# A minibinder against a Heyndrickxia competence protein

A tyrosine in a loop is the landmark of this site on a competence protein from Heyndrickxia. Histidine and proline follow it, and a second loop region contributes another tyrosine among lysines and aspartates. The binder is a helical miniprotein of 77 residues. All structures and changes in binding described here are computed predictions, not experimental observations.

Target sequence: MKYVKDYQISLTTMGIEAVYHPEYNSRIYDVNGMYYTGRTNQELLDQACELRCTDYNGRINAVRKAFSYDKKTPLVICPIEMIYAIPTKSPKDYDCKWIFPDHIEKLLRKAKHPQILFKNGLTMEINCSYNTFKKQQERARNSLIHFFILVRERSTYRIK

Starting binder sequence: GEREMLRRIVERAARDEGLDLEPYIIDFLADLIRREAGPEAADEEYSEAFAAKILRQYRNDGNFRRPILREARLAAQ

A model of the two together, with the target as the first chain:
């Protein structure tokens, strides 16, 4: 498991969660393995949005307005790159986890909380119910598709 | 052993922050440090720094505290 000072969320990011550690604040599940960073989940997410000319609040508020979502609103970081994530709980909660759904192979039922099997074989325990997570997947996909289509339509009418 | 050392460390860190924590919360936090620190939990100085950071954040941030309280209650059941 590697420390990465300047980890950037990308297409290879599968999940992020807070850790209780003197130096590290986030554990990252990536296609290339597991990492720790000193950045918090919110700092990672906000940086990812800033690299796409916006910020975390701007992206969240756009989804809220488009779908009248409120609690646990999905985050669409970049509709063109198709990078989007779902929170397992309120984003204010320290133990809120963020999952990038395109990396999920299977959602496994367990006695207390489900476990995600990612396509690369890594697993991540989540802290919401199976049904809550399935609902969150649906909301996130709807949000991604809406903004992907909107950006495509406006981008293809540029040059005449 | 290590478990009792970690409990004493958590108790001290809580006192330093002016917190009067129930025993089951102290137990949960000691277990948390052991799990997250791994072999380094045996190092008293390392565990003291770990506990100090956790208890300060516990005192100052309700969004940090609330999930801990919920999980500690579940573990005590």
């Amino acid at each position: 498991m590697k420390y990465v000072k300047d980890y950037q969320i990308s297409l290879t990011t599968m999940g992020i969660e807070a850790v209780y550690h003197p130096e590290y604040n986030s554990r990252i599940y990536d296609v290339n393995g597991m990492y720790y960073t000193g950045r918090t989940n919110q700092e990672l997410l906000d940086q990812a949005c800033e690299l796409r000319c916006t910020d975390y609040n701007g992206r969240i508020n756009a989804v809220r307005k488009a779908f009248s979502y409120d609690k646990k609103t999905p985050l669409v970081i970049c509709p063109i790159e198709m990078i989007y994530a779902i929170p397992t709980k309120s984003p204010k909660d320290y133990d809120c986890k963020w999952i990038f759904p395109d990396h999920i192979e299977k959602l496994l039922r367990k006695a207390k909380h489900p476990q995600i099997l990612f396509k690369n074989g890594l697993t991540m325990e989540i802290n919401c119910s199976y049904n809550t997570f399935k609902k969150q997947q649906e909301r996130a996909r709807n949000s991604l598709i809406h903004f992907f289509i909107l950006v495509r339509e406006r981008s293809t009418y540029r040059i005449k | 052993g290590e478990r009792e050392m970690l409990r004493r460390i958590v108790e001290r860190a809580a006192r330093d922050e002016g917190l009067d924590l129930e025993p089951y919360i102290i137990d949960f936090l000691a277990d948390l440090i052991r799990r997250e620190a791994g072999p380094e939990a045996a190092d008293e100085e390392y565990s003291e720094a770990f506990a100090a950071k956790i208890l300060r954040q516990y005192r100052n941030d309700g969004n940090f505290r609330r999930p801990i309280l919920r999980e500690a209650r579940l573990a005590a059941q």

At the start, binder helices 2 and 3 face the target loop around Tyr20, while helix 4 lies mainly along the loop around Tyr94. Each mutant is compared with the reference, meaning the best design so far.

## Side chains around target Tyr20

Binder Phe64, in helix 4, rests against target Tyr20 and Tyr94. What does valine in place of Phe64 do?

The modelled interaction gets stronger, and this mutant becomes the reference. Val64 keeps only the Tyr94 contact, while binder Ile54 now meets Tyr20. Binder Ala49 takes over from Tyr46 against target Pro22, and binder Lys53 moves a hydrogen bond from the backbone of target Pro22 to that of Tyr24. The smaller side chain may let helix 3 settle more favorably.

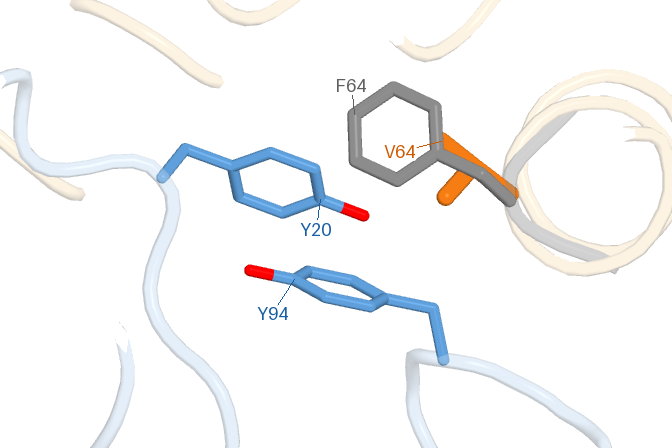
Valine in place of Phe64 near target Tyr20 and Tyr94, with the old side chain gray, the new one orange and target residues blue. The close-ups each come from a single predicted structure, whose polar contacts are dashed; some don't hold up in repeat predictions, and the text doesn't count them.

Binder Ile54, in helix 3, lies against target Tyr20. How does asparagine in place of Ile54 fare?

It scores below the reference and is set aside. No reliable arrangement of the complex emerges. A polar amide is probably a poor substitute for hydrocarbon beside the aromatic ring.

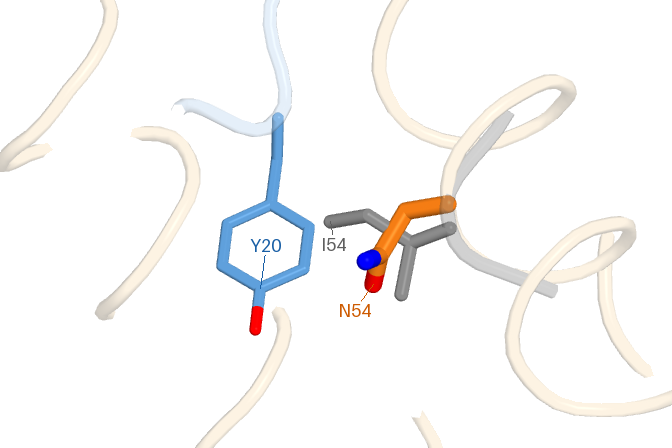
Asparagine in place of Ile54, beside target Tyr20.

And what about valine in place of Ile54, at the same contact with target Tyr20?

This is also predicted to be harmful, so isoleucine stays. The binder's placement is again uncertain. Valine is nonpolar and branched but one carbon smaller, which suggests that reach matters as well as hydrophobicity.

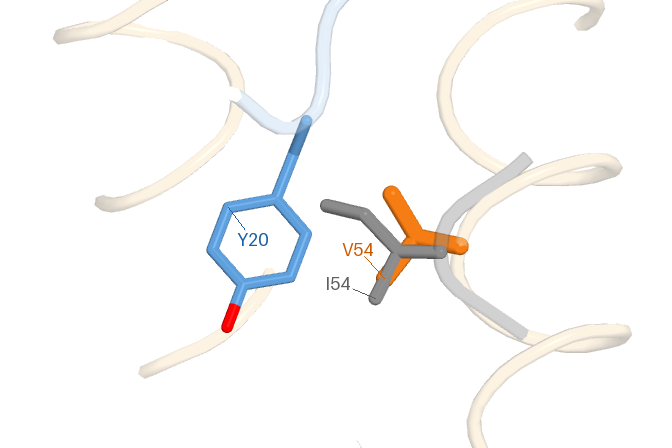
Valine in place of Ile54, beside target Tyr20.

## Helix 4 along the target's Tyr94 loop

Binder Pro67 sits against target Asp93 and Asp95. What follows from arginine in place of Pro67?

The result is a large predicted loss, and the reference stands. The binder has no dependable position, although a positive charge might seem to suit two aspartates. Arginine may be too long and flexible for this space.

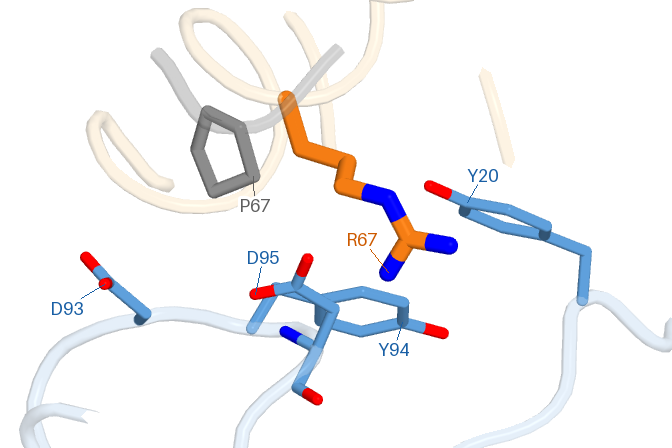
Arginine in place of Pro67, with target Tyr20, Asp93, Tyr94 and Asp95.

Binder Asn63 touches target Lys92, and its backbone forms a hydrogen bond with the backbone of target Tyr94. How does serine in place of Asn63 compare?

Serine is predicted to be helpful and is carried forward. The backbone bond survives, while this position loses its Lys92 contact. Binder Arg66 gains a hydrogen bond to the Lys92 backbone, and binder Glu36 exchanges a salt bridge with target Arg27 for a hydrogen bond to the backbone of target Tyr20. A small residue here plausibly lets helix 4 fit the loop more closely.

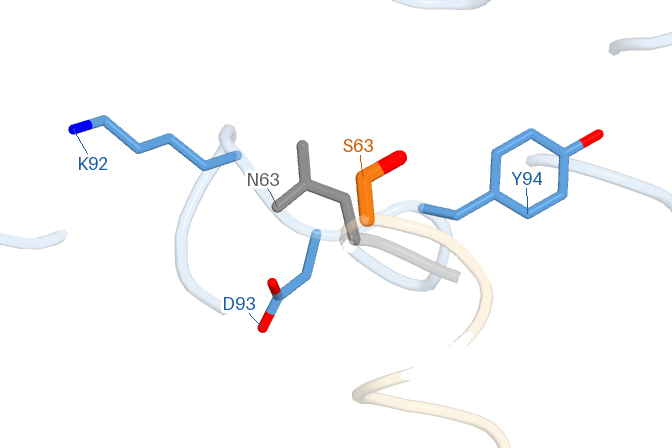
Serine in place of Asn63, with target Lys92, Asp93 and Tyr94.

Binder Glu71 lies near target Asp95, another negative charge. What is the effect of phenylalanine in place of Glu71?

The modelled interaction gets much weaker, so glutamate stays. No trustworthy complex is predicted, and the contacts do not explain why, since removing a like charge would ordinarily ease repulsion.

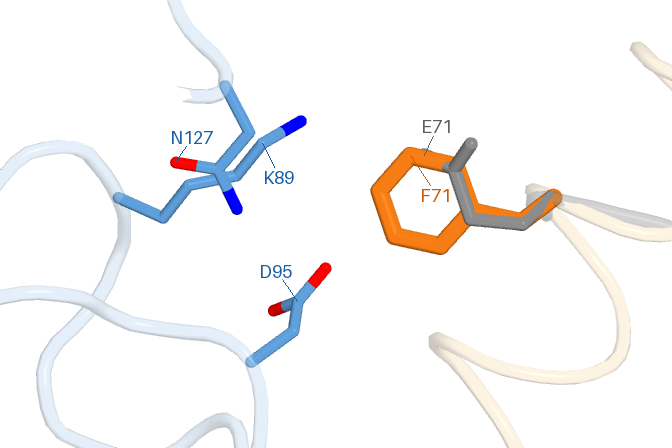
Phenylalanine in place of Glu71, in an overlay with target Lys89, Asp95 and Asn127.

## Helices 2 and 3 along the target's Tyr20 loop

Binder Phe50, in helix 3, spreads across target Tyr20, His21 and Pro22. What happens with glutamate in place of Phe50?

This mutant scores far below the reference and is dropped. Its placement on the target is unresolved. The target's rings probably need a nonpolar partner, and burying a carboxylate among them would be costly.

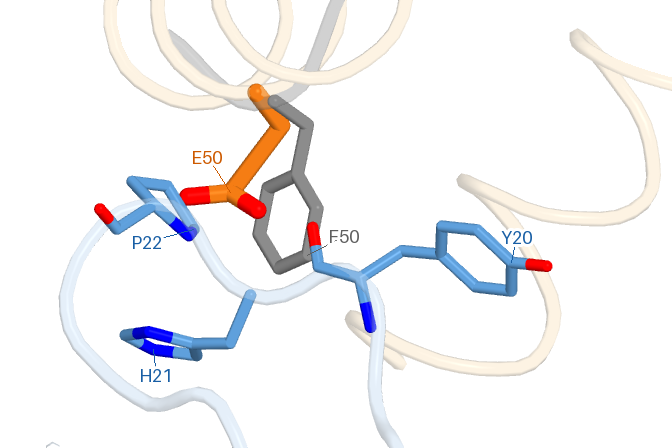
Glutamate in place of Phe50, facing target Tyr20, His21 and Pro22.

The neighboring binder residue, Ala49, touches target Pro22. What comes of glycine in place of Ala49?

It is predicted to be harmless but offers no advantage, so the reference keeps alanine. Gly49 only grazes Pro22, suggesting that the methyl group contributes little.

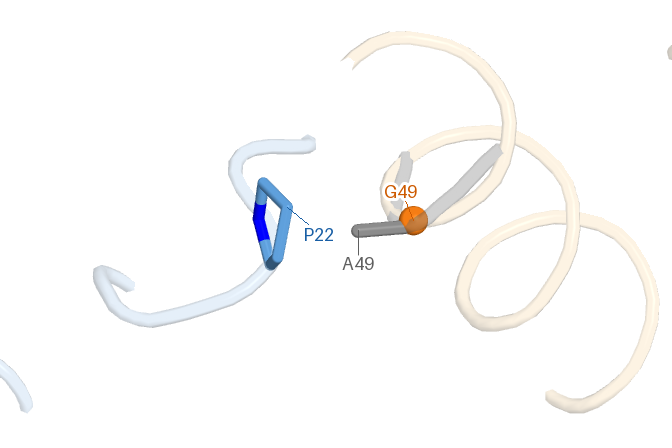
Glycine in place of Ala49, next to target Pro22.

Binder Glu36, in helix 2, leans on target Tyr20 and forms a hydrogen bond with its backbone. Where does alanine in place of Glu36 rank?

It ranks far lower, a large predicted loss, and is not kept. The binder cannot be placed with confidence. Alanine has neither the reach nor the polar end of glutamate, and either could matter.

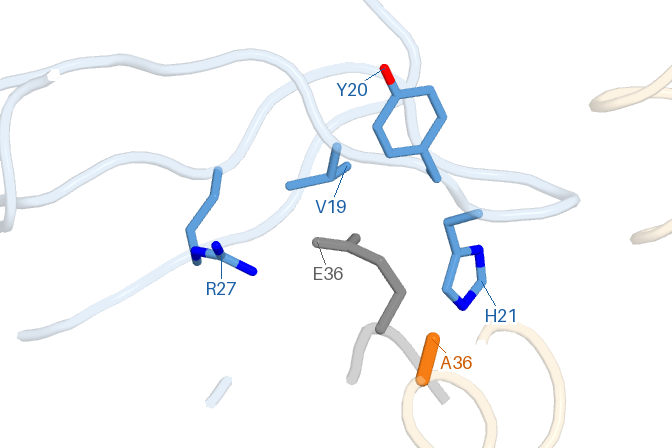
Alanine in place of Glu36, with target Val19, Tyr20, His21 and Arg27.

## Helix 4 opposite target Lys92 to Asp95

Binder Arg66 donates a hydrogen bond to the backbone of target Lys92 and forms a salt bridge with target Asp93. What does isoleucine in place of Arg66 bring?

The replacement is predicted to be very harmful, and arginine stays. The binder adopts a different orientation, with Ile66 just brushing the target's Ala66 and His146. Isoleucine can make neither polar interaction, so an anchor is probably lost.

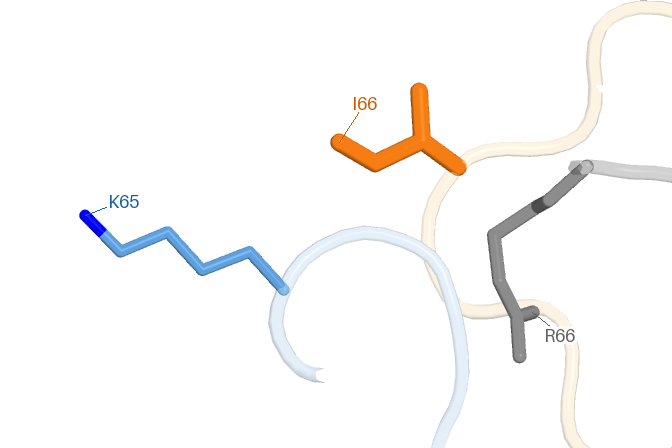
Isoleucine in place of Arg66, in an overlay with target Lys65.

Binder Ser63 holds target Tyr94 through a hydrogen bond between their backbones. How does the design respond to leucine in place of Ser63?

The modelled interaction becomes far weaker, leaving the reference unchanged. No convincing bound position is found. Leucine offers the same backbone, so its bulk may be keeping the two chains apart.

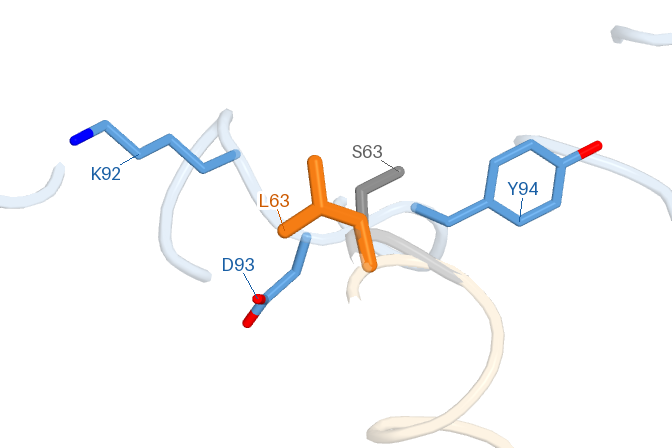
Leucine in place of Ser63, with target Lys92, Asp93 and Tyr94.

Binder Pro67 still rests on target Asp93 and Asp95. What follows from histidine in place of Pro67?

A large predicted gain makes this mutant the new reference. His67 forms a hydrogen bond with target Tyr20 and nestles against Tyr20, Tyr94 and Asp95. Binder Ser63 now presses on Tyr94, and binder Ile68 on Tyr20. Binder Tyr46 regains target Pro22 but gives up its hydrogen bond to target His21, while binder Glu36 loses its hydrogen bond and close contact with Tyr20. A compact polar ring seems able to link both target loops in a way that proline and arginine cannot.

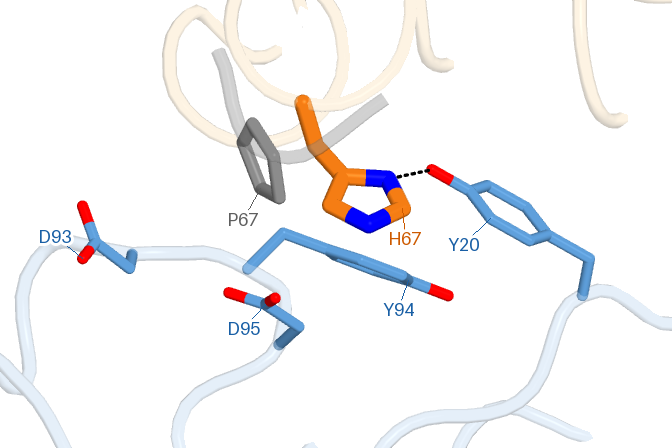
Histidine in place of Pro67, with target Tyr20, Asp93, Tyr94 and Asp95.

## Polar and nonpolar contacts across both loops

Binder Lys53, in helix 3, lies along target Pro22 and forms hydrogen bonds with target Asn25 and the backbones of His21 and Tyr24. What does phenylalanine in place of Lys53 do?

It scores far below the reference, which keeps lysine. The predicted complex is unreliable. A phenyl ring might cover proline, but it cannot donate hydrogen bonds, and that is the likely problem.

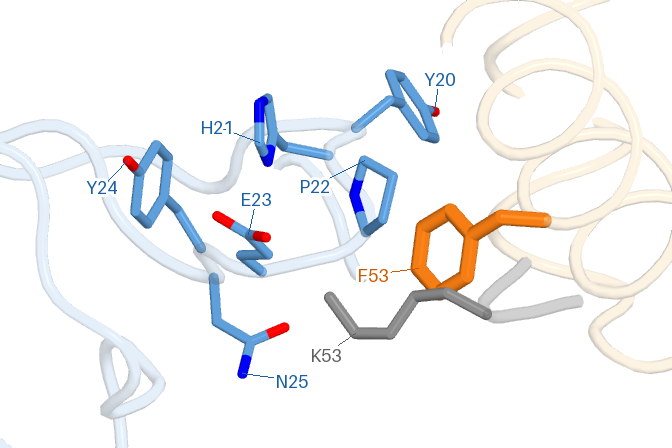
Phenylalanine in place of Lys53, along target Tyr20 through Asn25.

Binder Glu36 now only skims target Tyr20. How does aspartate in place of Glu36 compare?

Aspartate is predicted to be harmful and is not adopted. It has the same charge and the same faint contact with Tyr20, so the contacts leave this result unexplained.

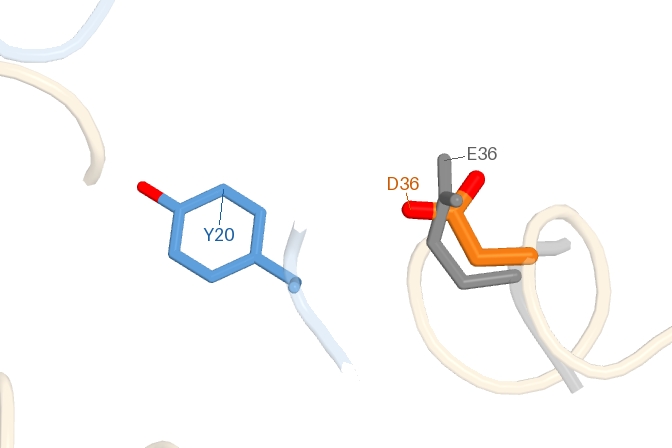
Aspartate in place of Glu36, near target Tyr20.

In helix 4, binder Ser63 sits against target Tyr94. What happens with tryptophan in place of Ser63?

The predicted loss is large, and serine stays. Trp63 rests on target Lys92 instead of Tyr94. Binder Arg66 loses its hydrogen bond to the Lys92 backbone, although binder Arg70 gains a salt bridge with target Asp93. As with leucine, a bulky side chain appears to spoil the fit to the loop.

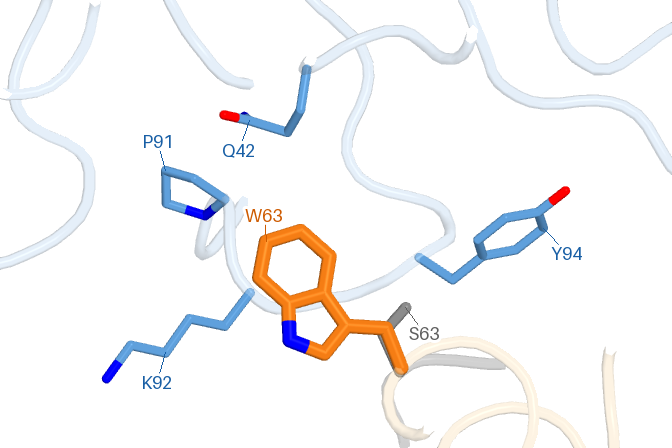
Tryptophan in place of Ser63, with target Gln42, Pro91, Lys92 and Tyr94.

Binder Phe50 still covers target Tyr20, His21 and Pro22. What is the effect of leucine in place of Phe50?

The mutant scores about level with the reference, so phenylalanine is retained. Leu50 covers the same residues. Binder Glu36 and Ala49 gain contacts with Tyr20 and Pro22 respectively, binder Ile68 leaves Tyr20, and binder Glu71 approaches the like charge of target Asp95. Taken with the glutamate mutant, this suggests that the position needs nonpolar bulk, which need not be aromatic.

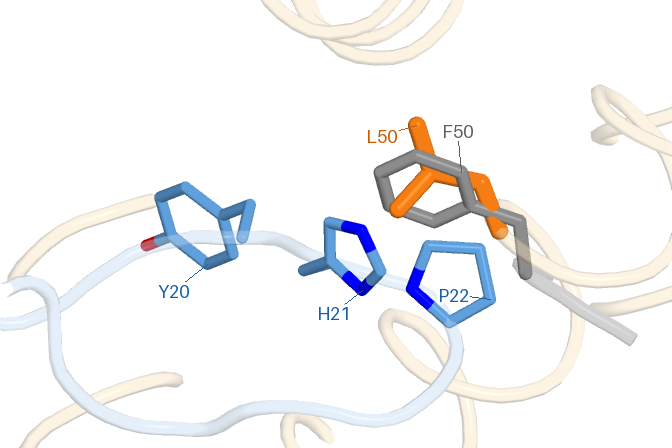
Leucine in place of Phe50, facing target Tyr20, His21 and Pro22.

Binder Lys53 reaches across target Pro22 to its hydrogen bonds with His21, Tyr24 and Asn25. How does threonine in place of Lys53 fare?

The modelled interaction gets much weaker, and lysine is kept. The binder finds no well-defined seat. Threonine can form hydrogen bonds, but it is probably too short to reach these partners, and it lacks lysine's charge.

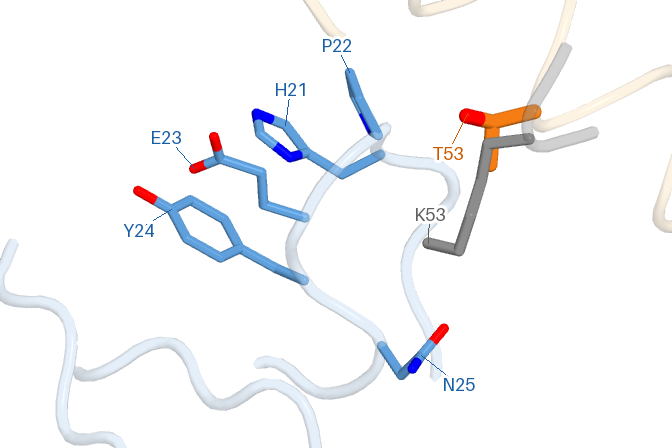
Threonine in place of Lys53, along target His21 through Asn25.

## The whole interface

The best design overall carries serine in place of Asn63, valine in place of Phe64 and histidine in place of Pro67. It scores far above the start, and its interface is predicted with confidence.

Final binder sequence: GEREMLRRIVERAARDEGLDLEPYIIDFLADLIRREAGPEAADEEYSEAFAAKILRQYRNDGSVRRHILREARLAAQ

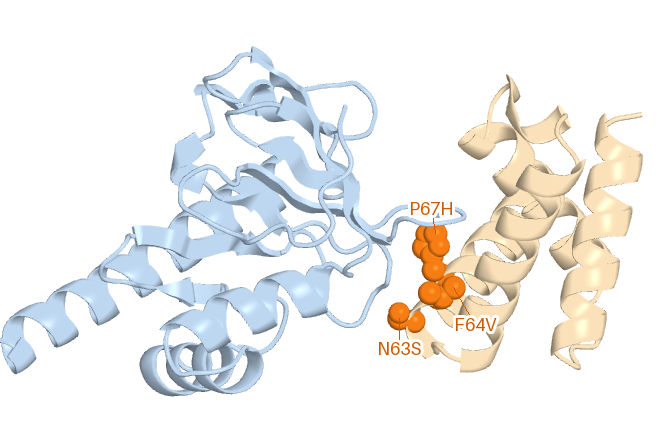
The final complex, with the target pale blue, the binder pale orange and the side chains that differ from the start as orange spheres.

The predictions favor a binder that surrounds target Tyr20 with nonpolar side chains and forms hydrogen bonds to the backbone of both loops. On binder helix 3, that means phenylalanine or leucine at 50, isoleucine at 54, and the long reach and charged tip of lysine at 53. Position 49 accepts alanine or glycine.

On binder helix 4, they favor a small serine at 63 and a compact valine at 64 against target Tyr94, arginine at 66 for the backbone of target Lys92, and histidine at 67 to bridge the two target tyrosines. Glutamate is preferred to the alternatives tried at binder positions 36 and 71, though the final contacts do not show why.

In the binder, the predictions argue against bulk at 63, arginine at 67, a negative charge at 50, and smaller or polar residues at 54. They also disfavor replacing Lys53 or Arg66 with side chains that cannot supply their hydrogen bonds.